Designing a minibinder against a cold-shock domain protein

The target is a cold-shock domain (CSD) protein from Ligilactobacillus agilis, and the binder is a 90-residue miniprotein.

Target sequence: MLTGVIDTFETEKGYGFIKPDDSRDKVFMYYTALKQGDFKTLSPGQKVKFLIMEGKKGPQAVMVELID

Starting binder: DPPLSFEEPKEKMEEFVKNVDPKRDVEDIADDFLKKFIEFLKRVPNGKLPEDAEESAKKILEKVFSELKEKLGDDKLELHVEGGRISFSV

In silico complex, binder last:
């Protein structure tokens, strides 16, 4: 799995971005990508592990889990 | 709780392949398959897996993807799982 940090998350709209540790490009995520926990507690700088799904609409983070 | 069996997620993926309309746009079919694959991954425990369980999951995925390629006709559809990225090429 990849690692990174929450860059932004708009809780009212239910989406945000992750800044991967090894990439300059931010990755979009929907709140439903969060594997466990409440997306309303996401905040910038939280460390995460995740996968990138490259579908028809482009890349997005999936299987997002908070890590300490 | 006992670990989830791979048979139920495997059956769901095989049902997807069985019911796919081969006249649909291959990019749409690939996108739907990828979504089902992510659902399958959610059932794999994130903790330390037994070596046979991880190998079994890979074999199931390869088999189901091969069945999808066969049903759609030909071989330009490829699944890529590499370095924490999951994609299709067509």
């Amino acid at each position: 799995m990849l690692t990174g940090v929450i860059d932004t998350f708009e809780t009212e709209k239910g989406y945000g971005f992750i800044k991967p540790d090894d990439s300059r490009d931010k990755v979009f995520m929907y709140y439903t990508a969060l594997k466990q926990g409440d997306f309303k507690t996401l905040s910038p700088g939280q460390k995460v592990k995740f996968l990138i799904m490259e579908g028809k609409k482009g890349p997005q983070a999936v299987m997002v889990e908070l890590i300490d | 709780d006992p670990p989830l069996s791979f048979e139920e997620p495997k059956e769901k993926m095989e049902e997807f392949v069985k019911n796919v309309d081969p006249k649909r746009d291959v990019e749409d079919i690939a996108d739907d398959f990828l979504k089902k694959f992510i659902e399958f991954l959610k059932r794999v425990p994130n903790g330390k897996l037994p070596e046979d369980a991880e190998e079994s999951a890979k074999k199931i995925l390869e088999k189901v993807f091969s069945e999808l390629k066969e049903k759609l006709g030909d071989d330009k559809l490829e699944l890529h799982v590499e370095g924490g990225r999951i994609s299709f090429s067509v």

The site centres on the target's strand around Ile52, Met53 and Glu54, with Lys56, Val62 and Met63 nearby. The binder lays its second strand alongside and its second helix across this surface. All structures and effects on binding here come from computation, not experiment.

Each variant is made from the running best and compared with it. Substituted residues belong to the binder, and the partners they touch belong to the target.

1. Q: Asp31 hydrogen-bonds to the Lys56 backbone, Leu41 grazes Leu51 and Met63, and Arg85 lies against Ile52 and salt-bridges to target Glu54. Are Asp31Glu, Leu41Val and Arg85Phe together predicted to strengthen or weaken binding? A: Predicted to weaken it greatly, leaving no reliable placement on the target. The longer glutamate may overshoot the backbone that Asp31 reaches, though any of the three could be responsible.

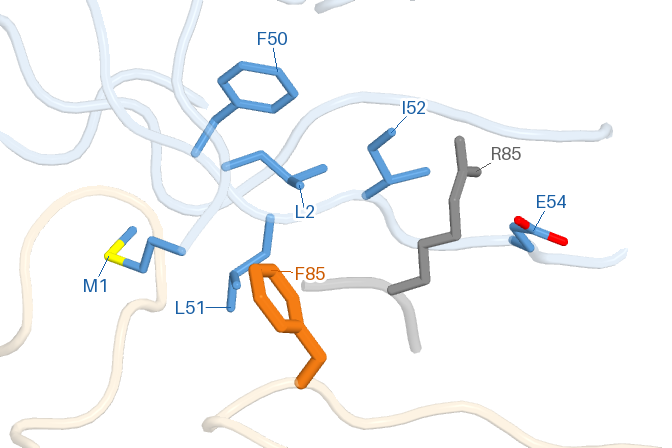
Arg85Phe is overlaid near target Leu2, Ile52 and Glu54, with the old side chain gray, the new one orange and target residues blue. Only one of the repeated predictions is pictured each time, with dashes for its possible hydrogen bonds; the text counts only contacts that most of the models share.

2. Q: Lys42 rests on Met63, Asn46 brushes Lys35, and Ala53 has no steady partner. Is the Lys42Glu, Asn46Leu, Ala53Ser variant a predicted improvement or regression? A: An improvement, and all three carry forward. Glu42 hydrogen-bonds to Thr32, Leu46 lies against Lys35 and Met63, and Ser53 grazes Met63. Binder Phe37 also gains Met53, while Leu41 gains Val62 and a backbone hydrogen bond to Lys35. A hydrogen-bond acceptor and added nonpolar surface probably seat this end of the helix better.

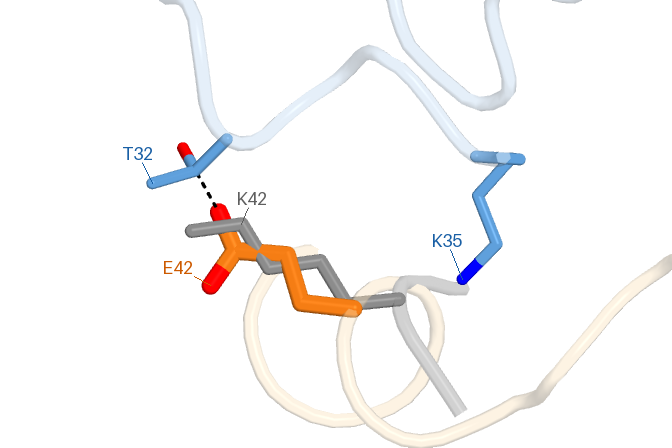
Lys42Glu is overlaid beside target Thr32 and Lys35.

3. Q: Asp28 salt-bridges to Lys56, and Gly84 pairs its backbone with Ile52. Do Asp28Ser and Gly84Asp disrupt the predicted association? A: Yes, it is weakened. Asp84 keeps the pairing, bonds to the Met1 backbone and touches Leu2 and Leu51. However, Ser28 has no steady partner, Asp31 loses its bond to Lys56, and Ile38 leaves Val62. The looser hold on Lys56 plausibly outweighs the gains.

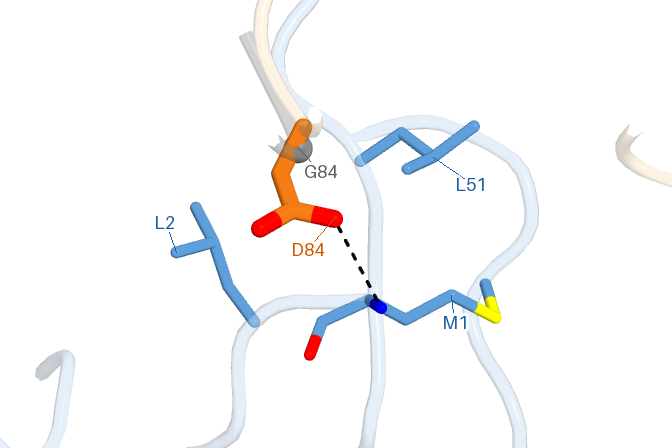
Gly84Asp is shown with target Met1, Leu2 and Leu51.

4. Q: Leu34 sits on Met53, Arg85 meets Ile52 and target Glu54, and Ser87 also touches that glutamate. Are Leu34Ser, Arg85Asn and Ser87Tyr predicted to strengthen or weaken binding? A: Predicted to weaken it sharply, with no dependable pose. Asparagine is a poor strand former and tyrosine is bulky, so the strand pairing may suffer.

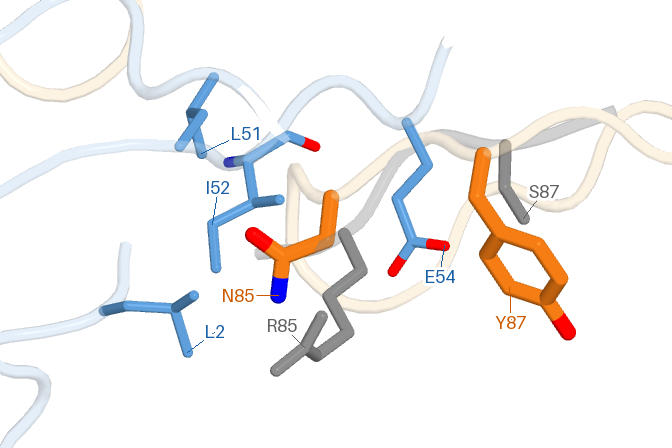
Arg85Asn and Ser87Tyr are overlaid near target Ile52 and Glu54.

5. Q: Arg43 has no steady partner, Leu46 touches Lys35 and Met63, and Arg85 meets Ile52 and target Glu54. Do Arg43Lys, Leu46Val and Arg85Thr bring a predicted improvement or regression? A: Neither; the variant performs on par and is not kept. Lys43 grazes Lys35, and Val46 still rests on it. Thr85 lies against Ile52 and target Glu54 and hydrogen-bonds to Arg24. The salt bridge thus seems dispensable, perhaps because threonine suits a strand and finds another partner.

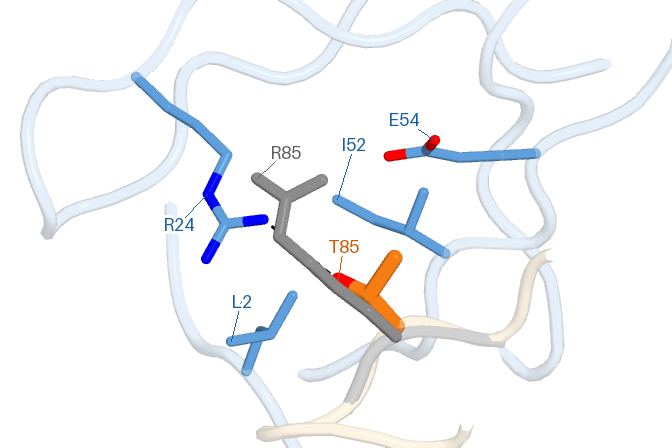
Arg85Thr is shown with target Arg24, Ile52 and Glu54.

6. Q: Leu34 and Ile86 both touch Met53, Ile86 pairs its backbone with target Ile52 and Glu54, and Phe88 has no steady partner. Do Leu34Phe, Ile86Ser and Phe88Leu disrupt the modelled association? A: Yes, severely; no credible complex emerges. Serine gives up isoleucine's nonpolar bulk and strand preference, and Phe34 may crowd Met53.

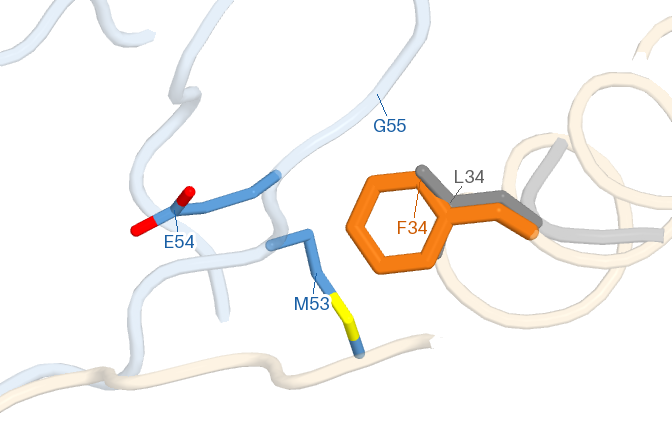
Leu34Phe is overlaid near target Met53, Glu54 and Gly55.

7. Q: Asp31 holds the Lys56 backbone, Leu46 touches Lys35 and Met63, and Ile86 pairs with the target strand at Met53. Are Asp31Asn, Leu46Gln and Ile86Gln predicted to strengthen or weaken binding? A: Predicted to weaken it greatly, and the binder's position becomes uncertain. Removing a negative charge beside Lys56 and making two nonpolar contacts polar could each contribute.

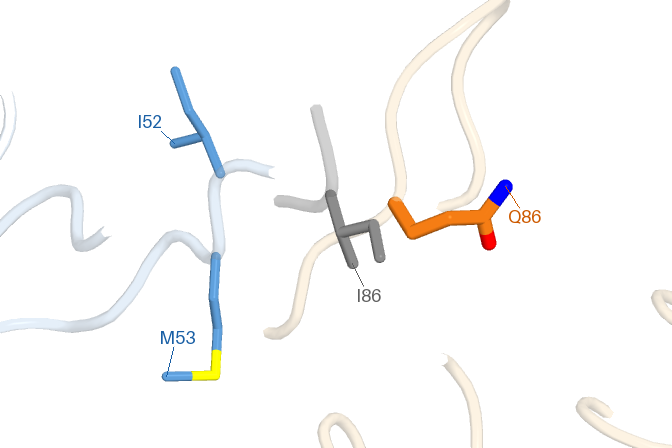
Ile86Gln is shown with target Ile52 and Met53.

8. Q: Lys10 in the first helix and Glu67 in the third have no steady target contact. Do Lys10Leu and Glu67Leu bring a predicted improvement or regression? A: An improvement, and both carry forward. Neither leucine engages the target, so contacts do not explain the gain. Better packing within the binder is one possibility.

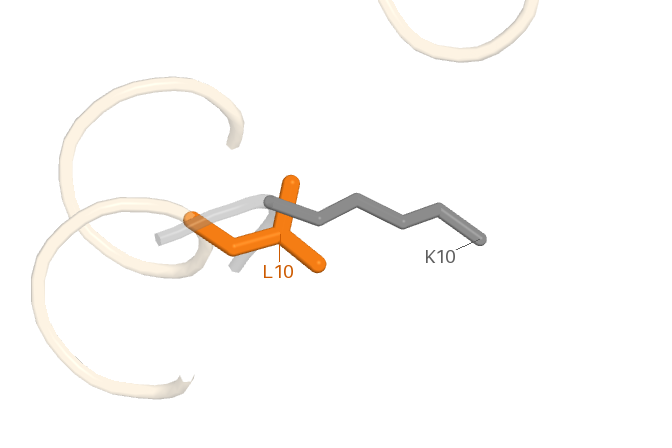
Lys10Leu is shown with no target residue close enough to draw.

9. Q: Asp31 bonds to the Lys56 backbone, and Gly84 pairs with Ile52. Do Asp31Val and Gly84Trp disrupt the predicted association? A: Yes, heavily, leaving no trustworthy pose. Valine cannot make a side-chain hydrogen bond, and tryptophan may be too large for the loop leading into the strand.

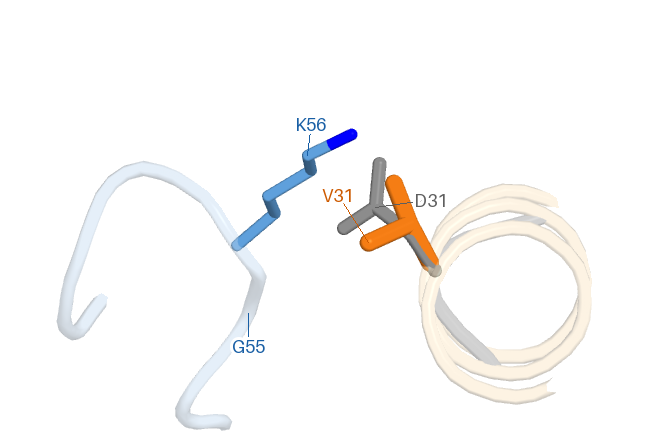
Asp31Val is overlaid near target Gly55 and Lys56.

10. Q: Glu42 bonds to Thr32, Arg85 now lies on Leu2 and Ile52, and Ile86 pairs with the strand at Met53. Are Glu42Ala, Arg85Glu and Ile86Arg predicted to strengthen or weaken binding? A: Predicted to weaken it sharply, with no reliable docking. Alanine cannot bond to Thr32, Glu85 may be repelled by target Glu54, and Arg86 would bring a charge against nonpolar Met53.

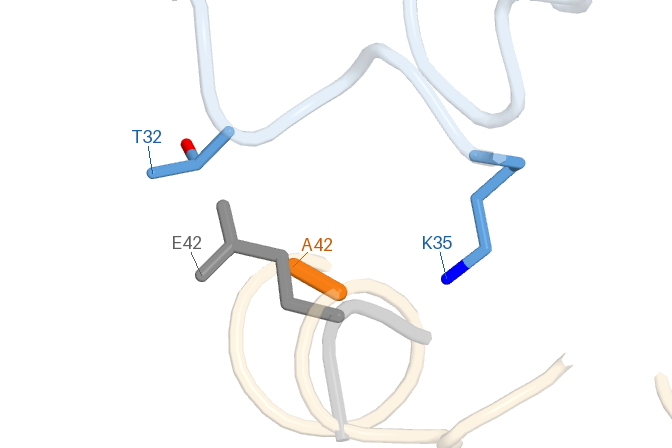
Glu42Ala is overlaid near target Thr32 and Lys35.

11. Q: Met13, Pro22 and Glu27 have no steady target partners. Do Met13Ala, Pro22Val and Glu27Val bring a predicted improvement or regression? A: Neither; the running best stays. The new residues also remain clear of the target. Binder Leu41 leaves Val62 and Ser87 leaves target Glu54, suggesting that those contacts matter little.

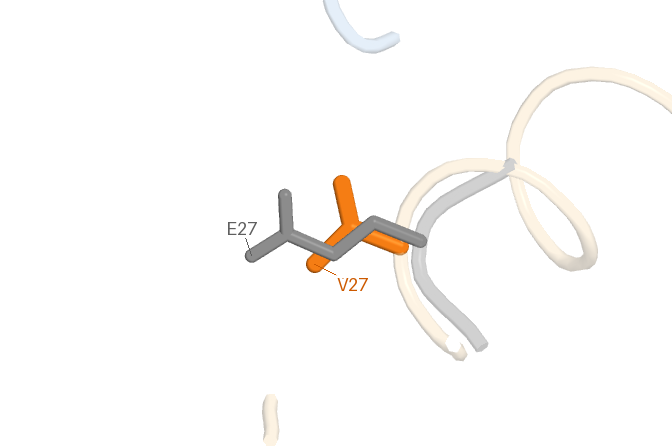
Glu27Val is shown with no target residue in drawing range.

12. Q: Asp28 salt-bridges to Lys56, and Ser87 touches target Glu54. The binder's own Glu54, in its third helix, bonds to the Met1 backbone and rests on Met1 and Leu51. Do Asp28Gln, Glu54Asp and Ser87Asp disrupt the modelled association? A: Yes, severely, and no convincing arrangement remains. Gln28 lacks the charge for a salt bridge, Asp54 may fall short of Met1, and Asp87 would face a like charge.

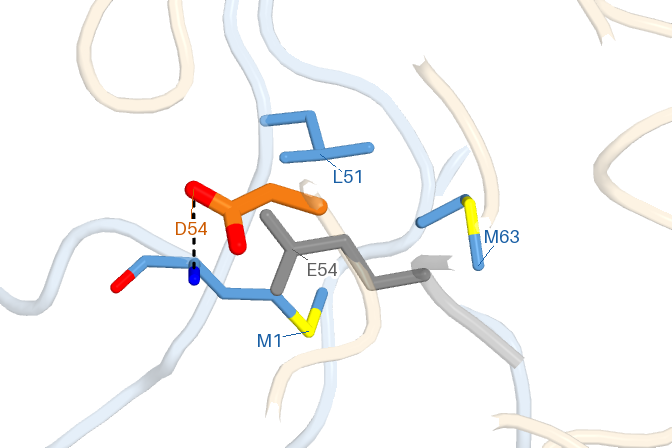
Binder Glu54Asp is shown with target Met1, Leu51 and Met63.

13. Q: Leu34 touches Met53, Leu46 touches Lys35, and Ala57 touches Met63. Are Leu34Gly, Leu46Ile and Ala57Phe predicted to strengthen or weaken binding? A: Neither; predicted binding stays about the same, and none is kept. Gly34 only grazes Met53, Ile46 meets Lys35 and Glu65, and Phe57 has no steady partner. Leu34's side chain therefore seems less essential than its central location suggests, unless the other substitutions compensate.

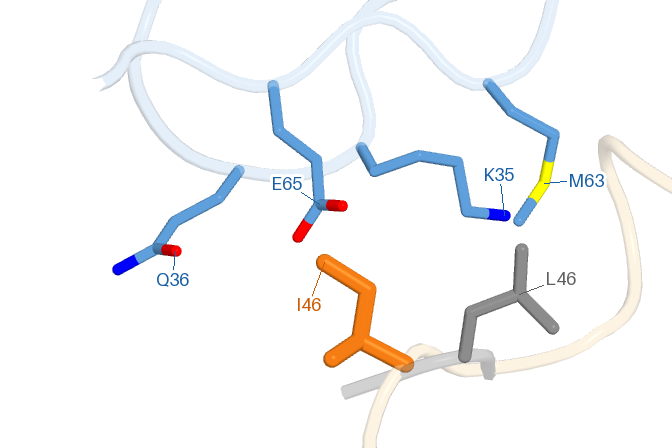
Leu46Ile is shown with target Lys35, Gln36, Met63 and Glu65.

14. Q: Binder Glu54 holds Met1 and touches Leu51, Arg85 lies on Leu2 and Ile52, and Ser87 meets target Glu54. Do Glu54Lys, Arg85His and Ser87Asn bring a predicted improvement or regression? A: A large regression, without a dependable pose. Lysine cannot accept a hydrogen bond as glutamate does, which may release Met1, though the strand substitutions could matter as much.

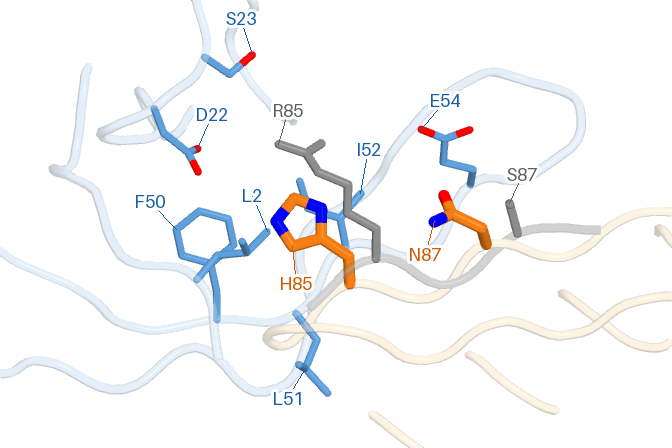
Arg85His and Ser87Asn are overlaid near target Leu2, Ile52 and Glu54.

15. Q: Ile38 spans Met53 and Val62, and Arg85 lies on Leu2 and Ile52. Do Ile38Val and Arg85Leu disrupt the predicted association? A: Yes, it is weakened. Val38 reaches only Val62, Leu85 touches Ile52 and target Glu54, and Ser87 loses that glutamate. The shorter valine probably covers the nonpolar patch less well, although Leu85 may share the cost.

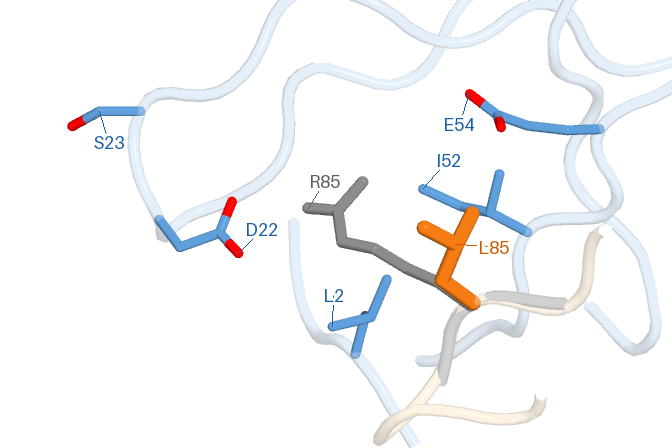
Arg85Leu is shown with target Leu2, Ile52 and Glu54.

16. Q: Asp1 at the chain's start and Pro9 and Lys18 in the first helix have no steady target contact. Are Asp1Gly, Pro9Val and Lys18Glu predicted to strengthen or weaken binding? A: Predicted to strengthen it greatly, and all three carry forward. None engages the target, but binder Glu27 gains Lys56, Leu34 gains target Glu54, and Ile38 gains Gln60. Leu41 leaves Val62, and Ser87 loosens from target Glu54. The effect seems indirect, perhaps a change in the first helix that reseats the second.

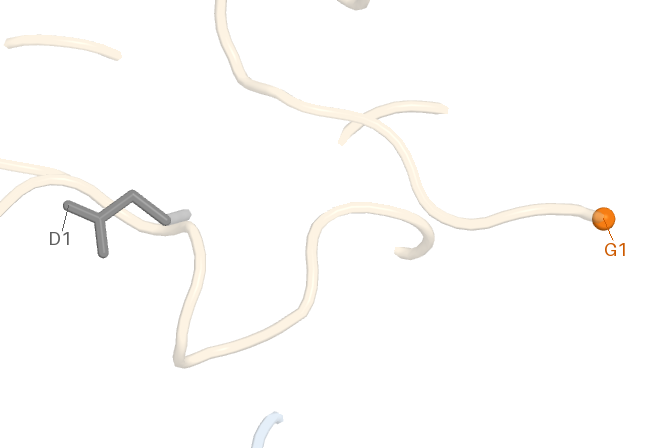
Asp1Gly is overlaid with no target residue near enough to draw.

17. Q: Glu27 touches Lys56, Glu42 bonds to Thr32, and Leu49 rests on Lys35. Do Glu27Ser, Glu42Leu and Leu49Phe bring a predicted improvement or regression? A: A large regression. Ser27 and Phe49 keep their partners, but Leu42 trades Thr32 for Lys35 and Met63. Binder Phe37 and Ile38 lose Met53, and target Glu54 loses Leu34 while regaining Ser87. Without the Thr32 bond, the helix may sit less snugly.

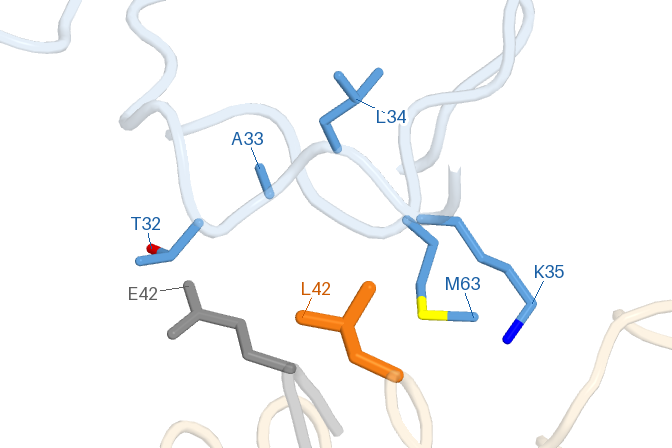
Glu42Leu is shown with target Thr32, Lys35 and Met63.

18. Q: Asp28 salt-bridges to Lys56, and Ser87 grazes target Glu54. Do Asp28Phe and Ser87Tyr disrupt the modelled association? A: Yes, severely. The binder shifts, neither ring finds a steady partner, and Leu34 leaves target Met53 and Glu54. Losing the salt bridge and adding bulk could both contribute.

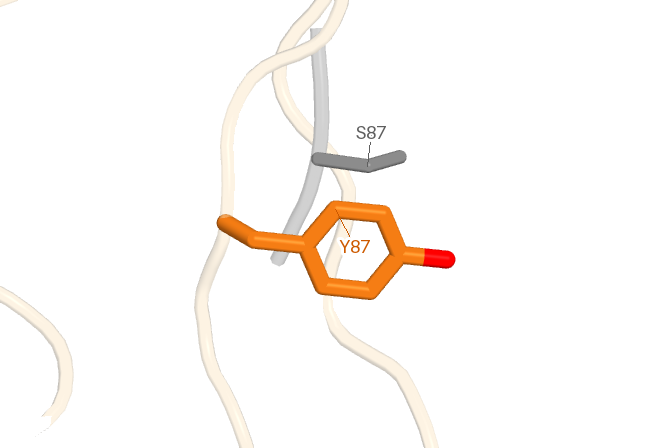
Ser87Tyr is overlaid with no target residue close enough to draw.

The overall best is variant 16, predicted to bind far better than the start and with a confidently modelled interface. It carries Asp1Gly, Pro9Val, Lys10Leu, Lys18Glu, Lys42Glu, Asn46Leu, Ala53Ser and Glu67Leu.

Final binder: GPPLSFEEVLEKMEEFVENVDPKRDVEDIADDFLKKFIEFLERVPLGKLPEDSEESAKKILEKVFSLLKEKLGDDKLELHVEGGRISFSV

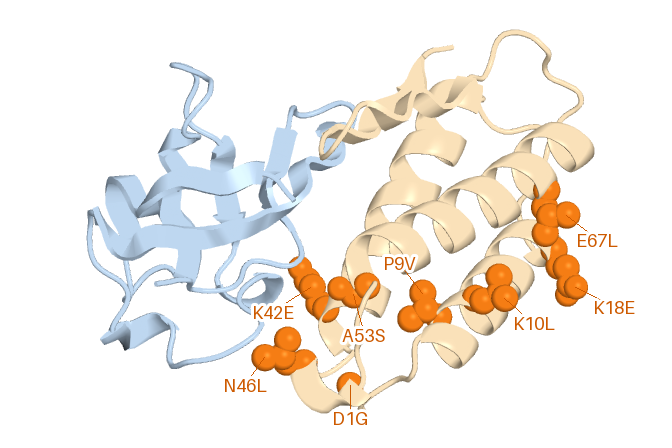
The final complex shows the target in pale blue, the binder in pale orange and the side chains changed from the start as orange spheres.

What does this target want? The predictions favor a binder strand that pairs with target Ile52 and Glu54 through Gly84 and Ile86, with nonpolar Ile86, Ile38 and Phe37 covering Met53. Around that centre they favor acidic side chains: Asp28 and Asp31 at Lys56, Glu42 at Thr32, and binder Glu54 at Met1. Position 46 accepts leucine, valine or isoleucine, and position 85 accepts arginine or threonine. Substitutions in the first helix and elsewhere away from the interface can also improve predicted binding.

The predictions argue against removing or resizing those acidic side chains, making position 86 polar, shortening Ile38, or placing large rings at 84 or 87. Because every variant combines substitutions, these preferences are inferred from patterns, and none is established for a single residue.